Q: A glutamine sits next to a tyrosine on a helix of this target, a DUF1330 domain-containing protein from Bacteroidota, and an 87-residue minibinder lays two helices against that region.

The target is: MAALVLVEVSIHDPELYEEYKKHTLATITKFGGRFVVRGAKTESLEGDWNPERLVILEFPNVQTAKDWWNSPEYSVAKQIRYQAAQSKMLVVESVGL

The starting binder is: SNHGQRKWTKAEDEKAKASEAILERLLKKLKRNLKKAKKKLKKRIKTGGKNAEYYIKKDKARIRFHKTLIKNNAAELAKFRAARAAQ

Backbone model:
Amino acid sequence: MAALVLVEVSIHDPELYEEYKKHTLATITKFGGRFVVRGAKTESLEGDWNPERLVILEFPNVQTAKDWWNSPEYSVAKQIRYQAAQSKMLVVESVGL
Amino acid sequence: SNHGQRKWTKAEDEKAKASEAILERLLKKLKRNLKKAKKKLKKRIKTGGKNAEYYIKKDKARIRFHKTLIKNNAAELAKFRAARAAQ
Repeated sequence: MAALVLVEVSIHDPELYEEYKKHTLATITKFGGRFVVRGAKTESLEGDWNPERLVILEFPNVQTAKDWWNSPEYSVAKQIRYQAAQSKMLVVESVGL
Repeated sequence: SNHGQRKWTKAEDEKAKASEAILERLLKKLKRNLKKAKKKLKKRIKTGGKNAEYYIKKDKARIRFHKTLIKNNAAELAKFRAARAAQ
């Protein structure tokens, strides 16, 4: 079953975060993933939920998403993101998109 | 990695060098930012003021976070250096 990775990002070093973005796409693609949402504007419908930046990734399944997150290929980008931003990230199984 | 000890291509070696350079640059910046955070905490403690306890707690948490990032970055850099040395 497909999986989604949801990420809320608060950026405090925009220049470094742009560098992160340059390294990320190739790692996602290598693990069969793709961007579903990449920082598109959000509008709160209920609950006053206004993330600064929202990213949604799709992977073939939950385990592949976890493998990507733990991978050597992503590791350098992950370190850049940790320095540039504060994030909340989760993975969830989808019903099949 | 779980797969054998095959030799890297030239392209793989160049990518590993670039990754090391990135991690080295990040480590330098982290150490600089840690130094700045420590100076900010010291100034906050000396000055005091309204809500000083709150801001001191936040400054200390930021220092711990930077120390963790430095440790993790250094560990990752060591992995890349060891892998390249094995080539």

How are changes to the binder assessed?

A: The structures, and every verdict on whether binding grows, fades or holds, come from computation rather than measurement. Each round alters the best design so far, the template, and is compared with it.

Q: What comes of tryptophan in place of Leu23 and tyrosine in place of Glu76?

A: The pair scores below the template. Leu23 rests on the target's Val76 and Gln79, and Glu76 hydrogen-bonds to its Ser75. The variant has no reliably modelled position, perhaps because the rings are too bulky.

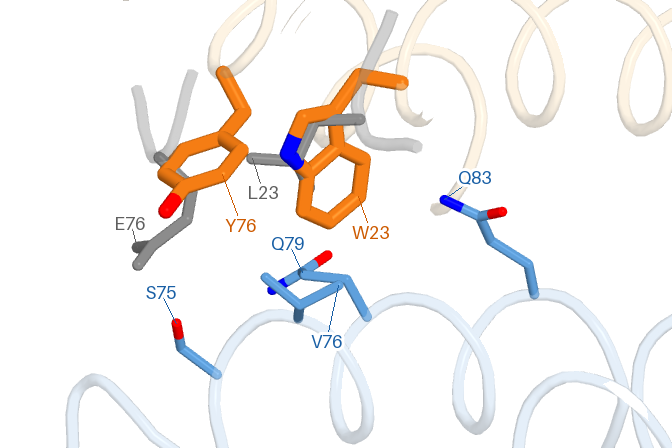
Tryptophan in place of Leu23 and tyrosine in place of Glu76, with old side chains gray, new ones orange, and target Ser75, Val76 and Gln79 blue. In every panel, a dashed line is a polar contact in that particular model; a bond that most other predictions lack is treated as absent in the text.

Q: And phenylalanine in place of Leu69, with arginine in place of Glu76?

A: Predicted affinity falls. Leu69 lies against the target's Tyr82, and arginine reverses the charge facing its Ser75, but the new complex is too uncertain to show what matters.

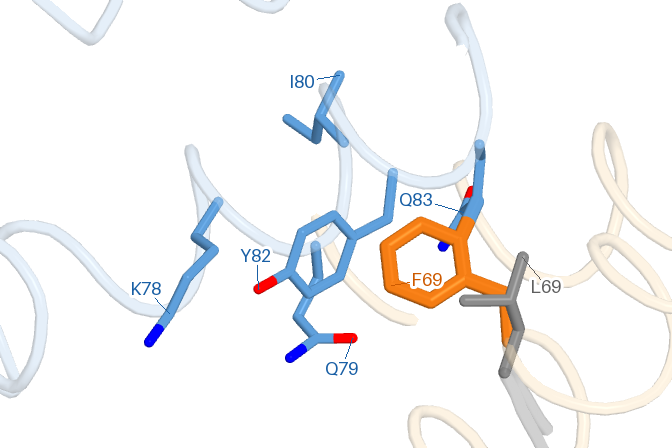
Phenylalanine in place of Leu69, near target Gln79, Tyr82 and Gln83.

Q: What about asparagine in place of Leu69?

A: This is predicted to be advantageous and becomes the template. Position 69 shifts from the target's Tyr82 to its Gln83, plausibly a better partner for a polar amide. The binder's Leu26 and Phe65 also reach Gln83, and Phe65 meets target His12.

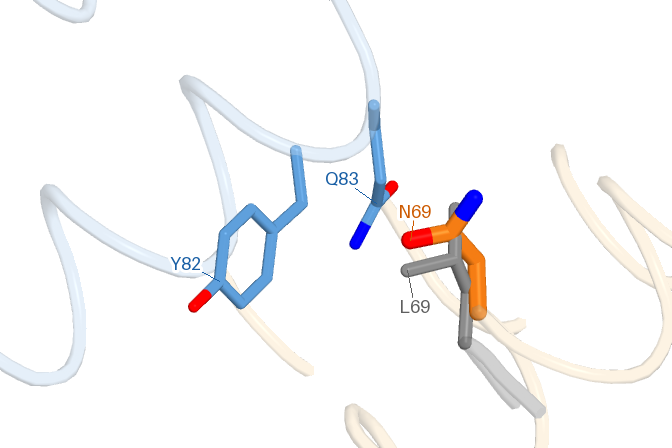
Asparagine in place of Leu69, beside target Tyr82 and Gln83.

Q: How does phenylalanine in place of Leu30 fare?

A: It scores far below the template. Leu30 touches the target's Gln83, whereas phenylalanine yields no dependable arrangement, suggesting too little room for a ring.

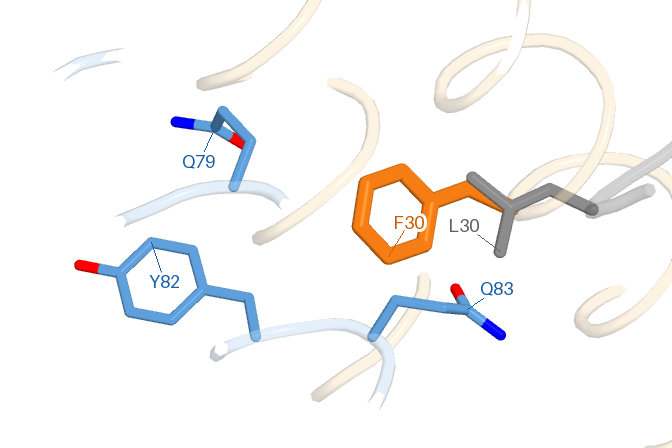
Phenylalanine in place of Leu30, with target Gln79, Tyr82 and Gln83.

Q: Valine in place of Leu26, and methionine in place of Phe65?

A: A much weaker binder is expected. Leu26 spans the target's Leu16, Ile80 and Gln83, while Phe65 covers its His12 and Gln83. Valine may lack the reach, but the variant cannot be placed with confidence and either change could be responsible.

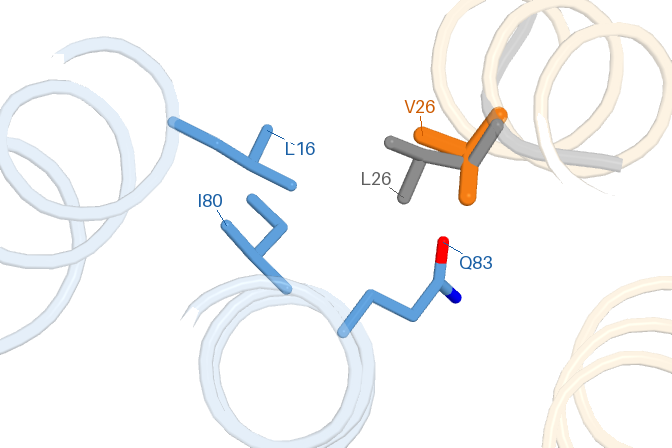
Valine in place of Leu26, overlaid on the template's pose with target Leu16, Ile80 and Gln83.

Q: What follows from arginine in place of Lys29 and valine in place of Leu30?

A: Predicted affinity rises, and both are carried forward. Arginine keeps the salt bridge to the target's Asp13, and valine still touches its Gln83. The binder's Asn69 gains a hydrogen bond to the backbone of target Tyr82, possibly because the smaller valine allows a closer approach.

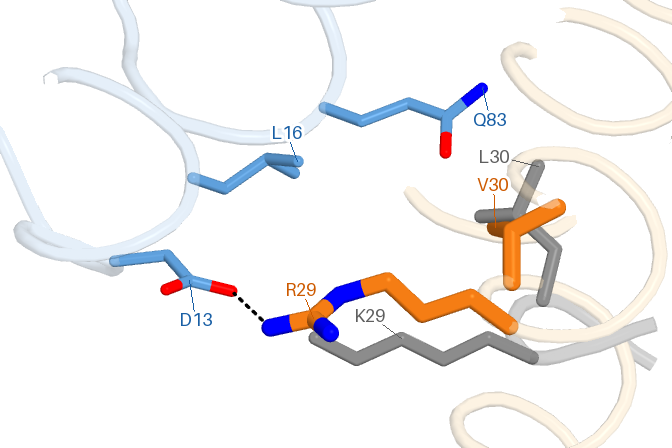
Arginine in place of Lys29 and valine in place of Leu30, with target Asp13 and Gln83.

Q: And isoleucine in place of Glu20, with arginine in place of Phe65?

A: This scores above the template and replaces it. Phe65 lies against the target's His12, Gln83 and Gln86; arginine concentrates on Gln86 and adds a hydrogen bond. Position 20 has no lasting contact either way, though the round does not separate the two contributions.

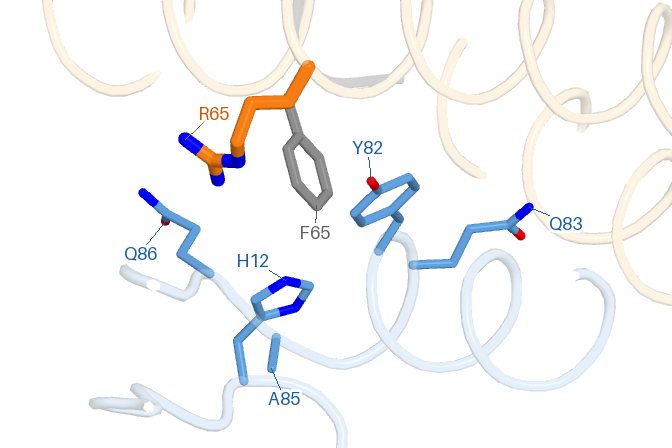
Arginine in place of Phe65, near target His12, Gln83 and Gln86.

Q: What about methionine in place of Arg25 and glutamate in place of Arg29?

A: Together they are predicted to be severely damaging. The salt bridges to the target's Glu19 and Asp13 disappear, and glutamate puts a negative charge beside Asp13, probably repelling it. The binder's Asn69 also leaves target Gln83, and its Asn73 loses a hydrogen bond there.

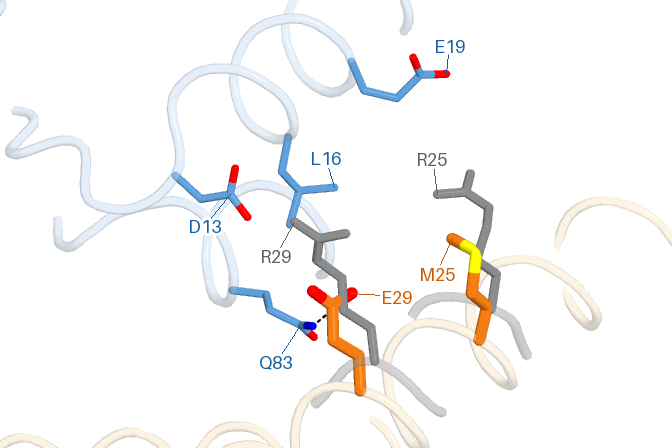
Methionine in place of Arg25 and glutamate in place of Arg29, with target Asp13 and Glu19.

Q: Threonine in place of Leu26, with tryptophan in place of Asn69?

A: Predicted affinity falls steeply, and no trustworthy complex emerges. Threonine may be too short and polar for the target's Leu16 and Ile80, while tryptophan removes the amide that bonds to the backbone of its Tyr82.

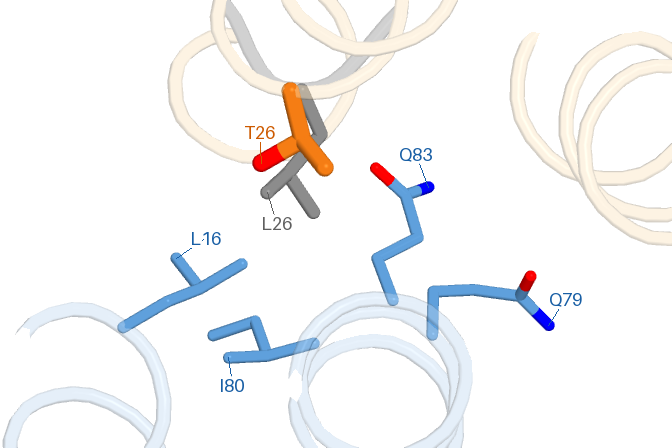
Threonine in place of Leu26, overlaid on the template's pose with target Leu16, Gln79, Ile80 and Gln83.

Q: What does alanine in place of Ser19 do?

A: It is predicted to be tolerated, scoring about level, so the template keeps serine. Both small side chains only graze the target's Val76.

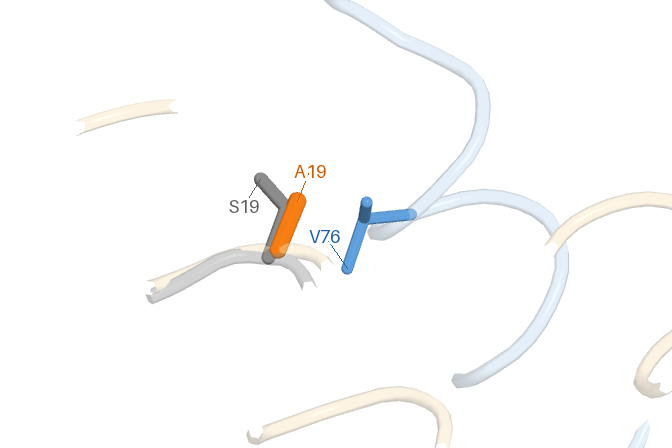
Alanine in place of Ser19, beside target Val76.

Q: And tryptophan in place of Ser19, with lysine in place of Arg29?

A: This is expected to be a weaker binder. Tryptophan spreads over the target's Pro72, Glu73 and Val76, and lysine retains the bridge to its Asp13. The added contacts do not explain the decline, though the lost hydrogen bond from binder Asn73 to target Gln83 may contribute.

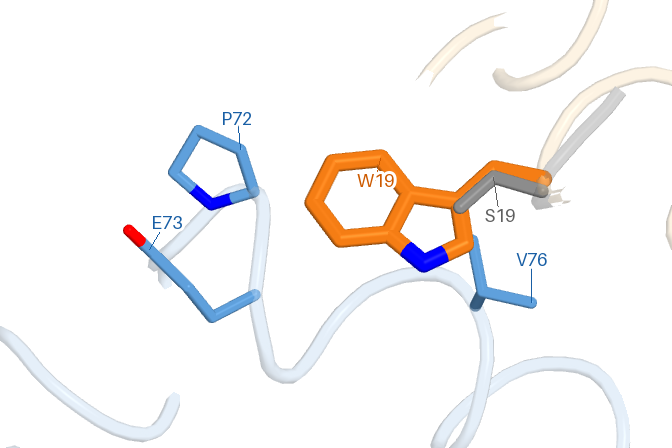
Tryptophan in place of Ser19, with target Pro72, Glu73 and Val76.

Q: How about leucine in place of Ser19 and histidine in place of Glu76?

A: They score far below the template. Leucine settles on the target's Val76, and histidine hydrogen-bonds to its Gln79 instead of Ser75. Binder Asn73 again loses its bond to target Gln83, so the new contacts seem a poor exchange.

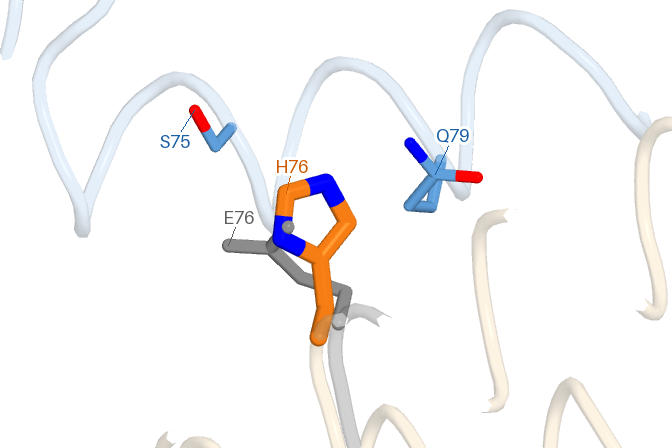
Histidine in place of Glu76, with target Ser75 and Gln79.

Q: Phenylalanine in place of Ile22, and tyrosine in place of Leu26?

A: Predicted affinity falls a long way. Ile22 sits on the target's Val76 and Ile80, and Leu26 shares that hydrophobic patch. Aromatic rings may overfill it, although the variant's placement is unresolved.

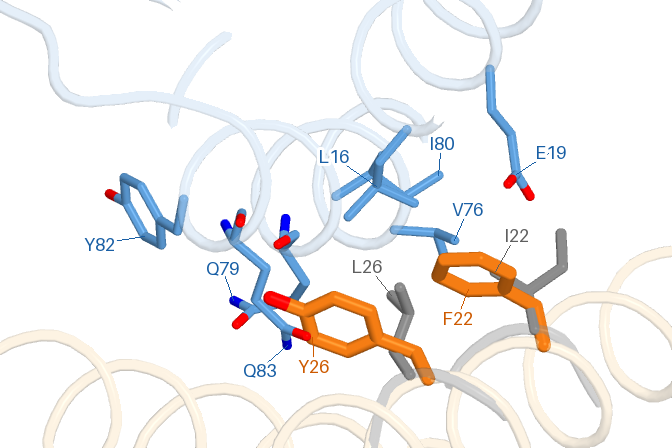
Phenylalanine in place of Ile22 and tyrosine in place of Leu26, overlaid on the template's pose with target Leu16, Val76 and Ile80.

Q: What comes of valine in place of both Ser19 and Phe80?

A: The combination is predicted to be very damaging. Val19 meets the target's Val76, but position 80 and the binder's Leu23 both lose it. The phenyl ring probably supplies reach that valine lacks.

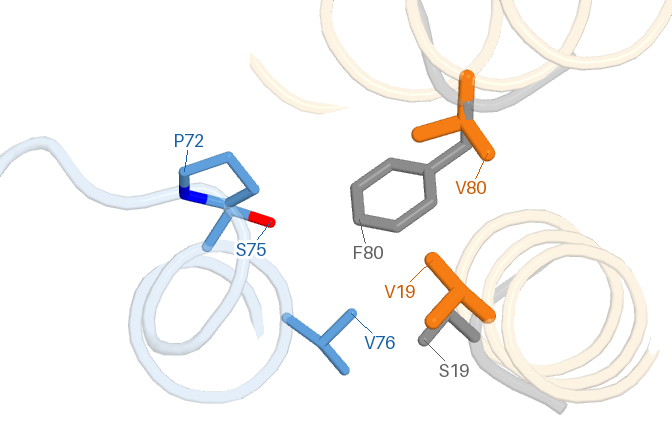
Valine in place of Ser19 and Phe80, near target Pro72, Ser75 and Val76.

Q: And valine in place of Arg29, with isoleucine in place of Val30?

A: A far weaker binder is expected. The salt bridge to the target's Asp13 is gone. Isoleucine still touches target Gln83, but the binder's Asn69 and Asn73 lose their contacts with it, so both charge and fit may suffer.

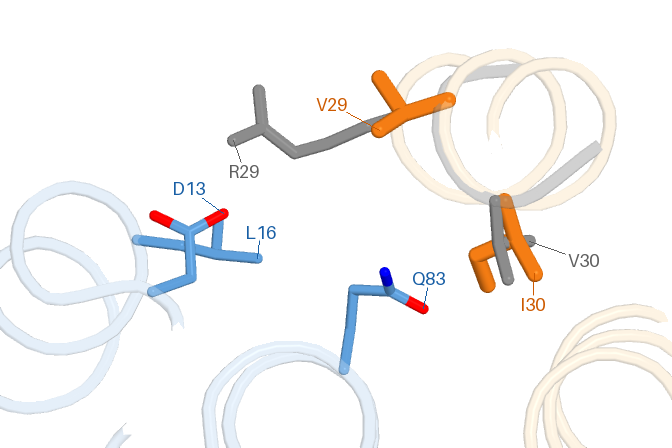
Valine in place of Arg29 and isoleucine in place of Val30, with target Asp13 and Gln83.

Q: What about leucine in place of Val30 alone?

A: It scores far below the template. Leucine keeps contact with the target's Gln83, but binder Asn69 loses it, as though crowded out by the extra carbon. This reversal suggests that valine matters in its earlier pairing with Arg29.

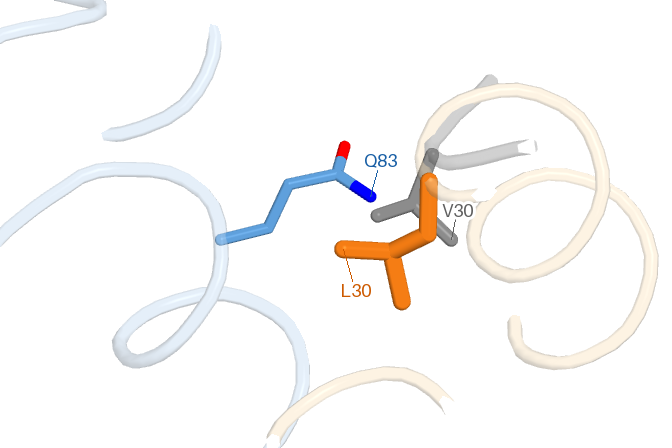
Leucine in place of Val30, beside target Gln83.

Q: Tyrosine in place of Arg29, with phenylalanine in place of Asn69?

A: Predicted affinity falls sharply. The binding geometry is uncertain, but tyrosine cannot form a salt bridge with the target's Asp13, and a phenyl ring cannot replace the hydrogen bond to its Tyr82 backbone.

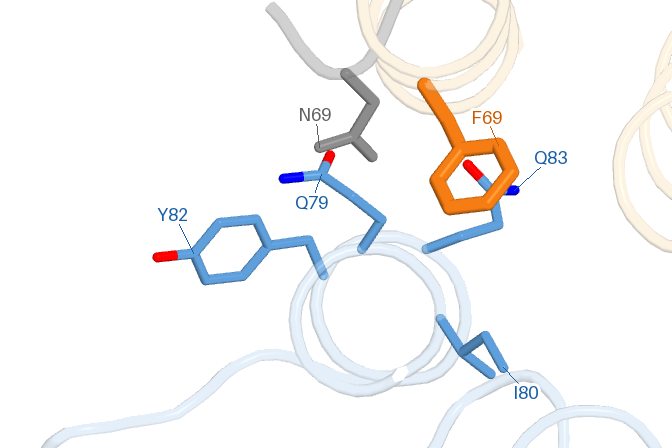
Phenylalanine in place of Asn69, near target Tyr82 and Gln83.

Q: How does glutamate in place of Asn69 fare?

A: It is predicted to be damaging. Glutamate still touches the target's Gln83 but gives up its Tyr82, including the backbone bond, plausibly because a carboxylate cannot donate a hydrogen bond as an amide can.

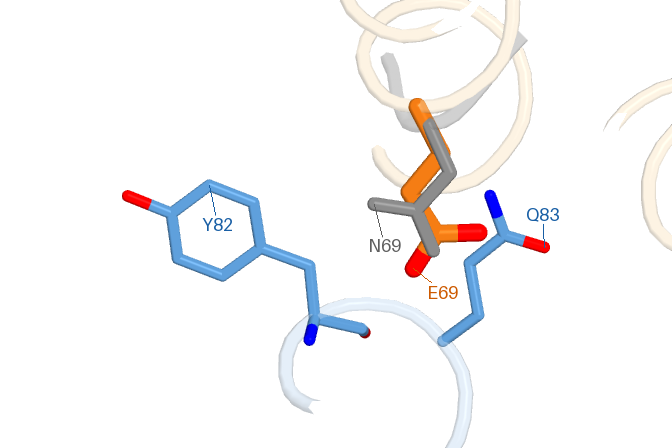
Glutamate in place of Asn69, with target Tyr82 and Gln83.

Q: Which design ranks highest overall?

A: The template carrying Ile20, Arg29, Val30, Arg65 and Asn69 scores far above the start and has a confidently predicted interface.

Its sequence is: SNHGQRKWTKAEDEKAKASIAILERLLKRVKRNLKKAKKKLKKRIKTGGKNAEYYIKKDKARIRRHKTNIKNNAAELAKFRAARAAQ

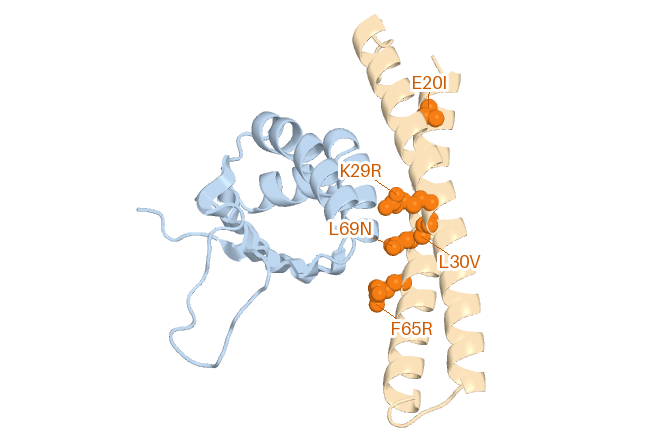
The whole final complex, with the target pale blue, the binder pale orange and side chains that differ from the start as orange spheres.

Q: What does this target want from a binder?

A: The predictions favor a hydrophobic center with polar partners around it. The binder's Ile22, Leu23, Leu26 and Phe80 cover the target's Leu16, Val76, Gln79 and Ile80. Positive side chains at binder positions 25 and 29 pair with target Glu19 and Asp13, while Glu76 and Arg65 hydrogen-bond to target Ser75 and Gln86.

Around the target's Gln83, they favor a compact valine at binder position 30 and neutral amides at 69 and 73. Single changes argue most directly against larger residues at 30, and against leucine or glutamate at 69. Paired changes, less conclusively, argue against removing the positive charges, putting rings at 22, 23, 26 or 69, shortening Leu26 or Phe80, and replacing Glu76.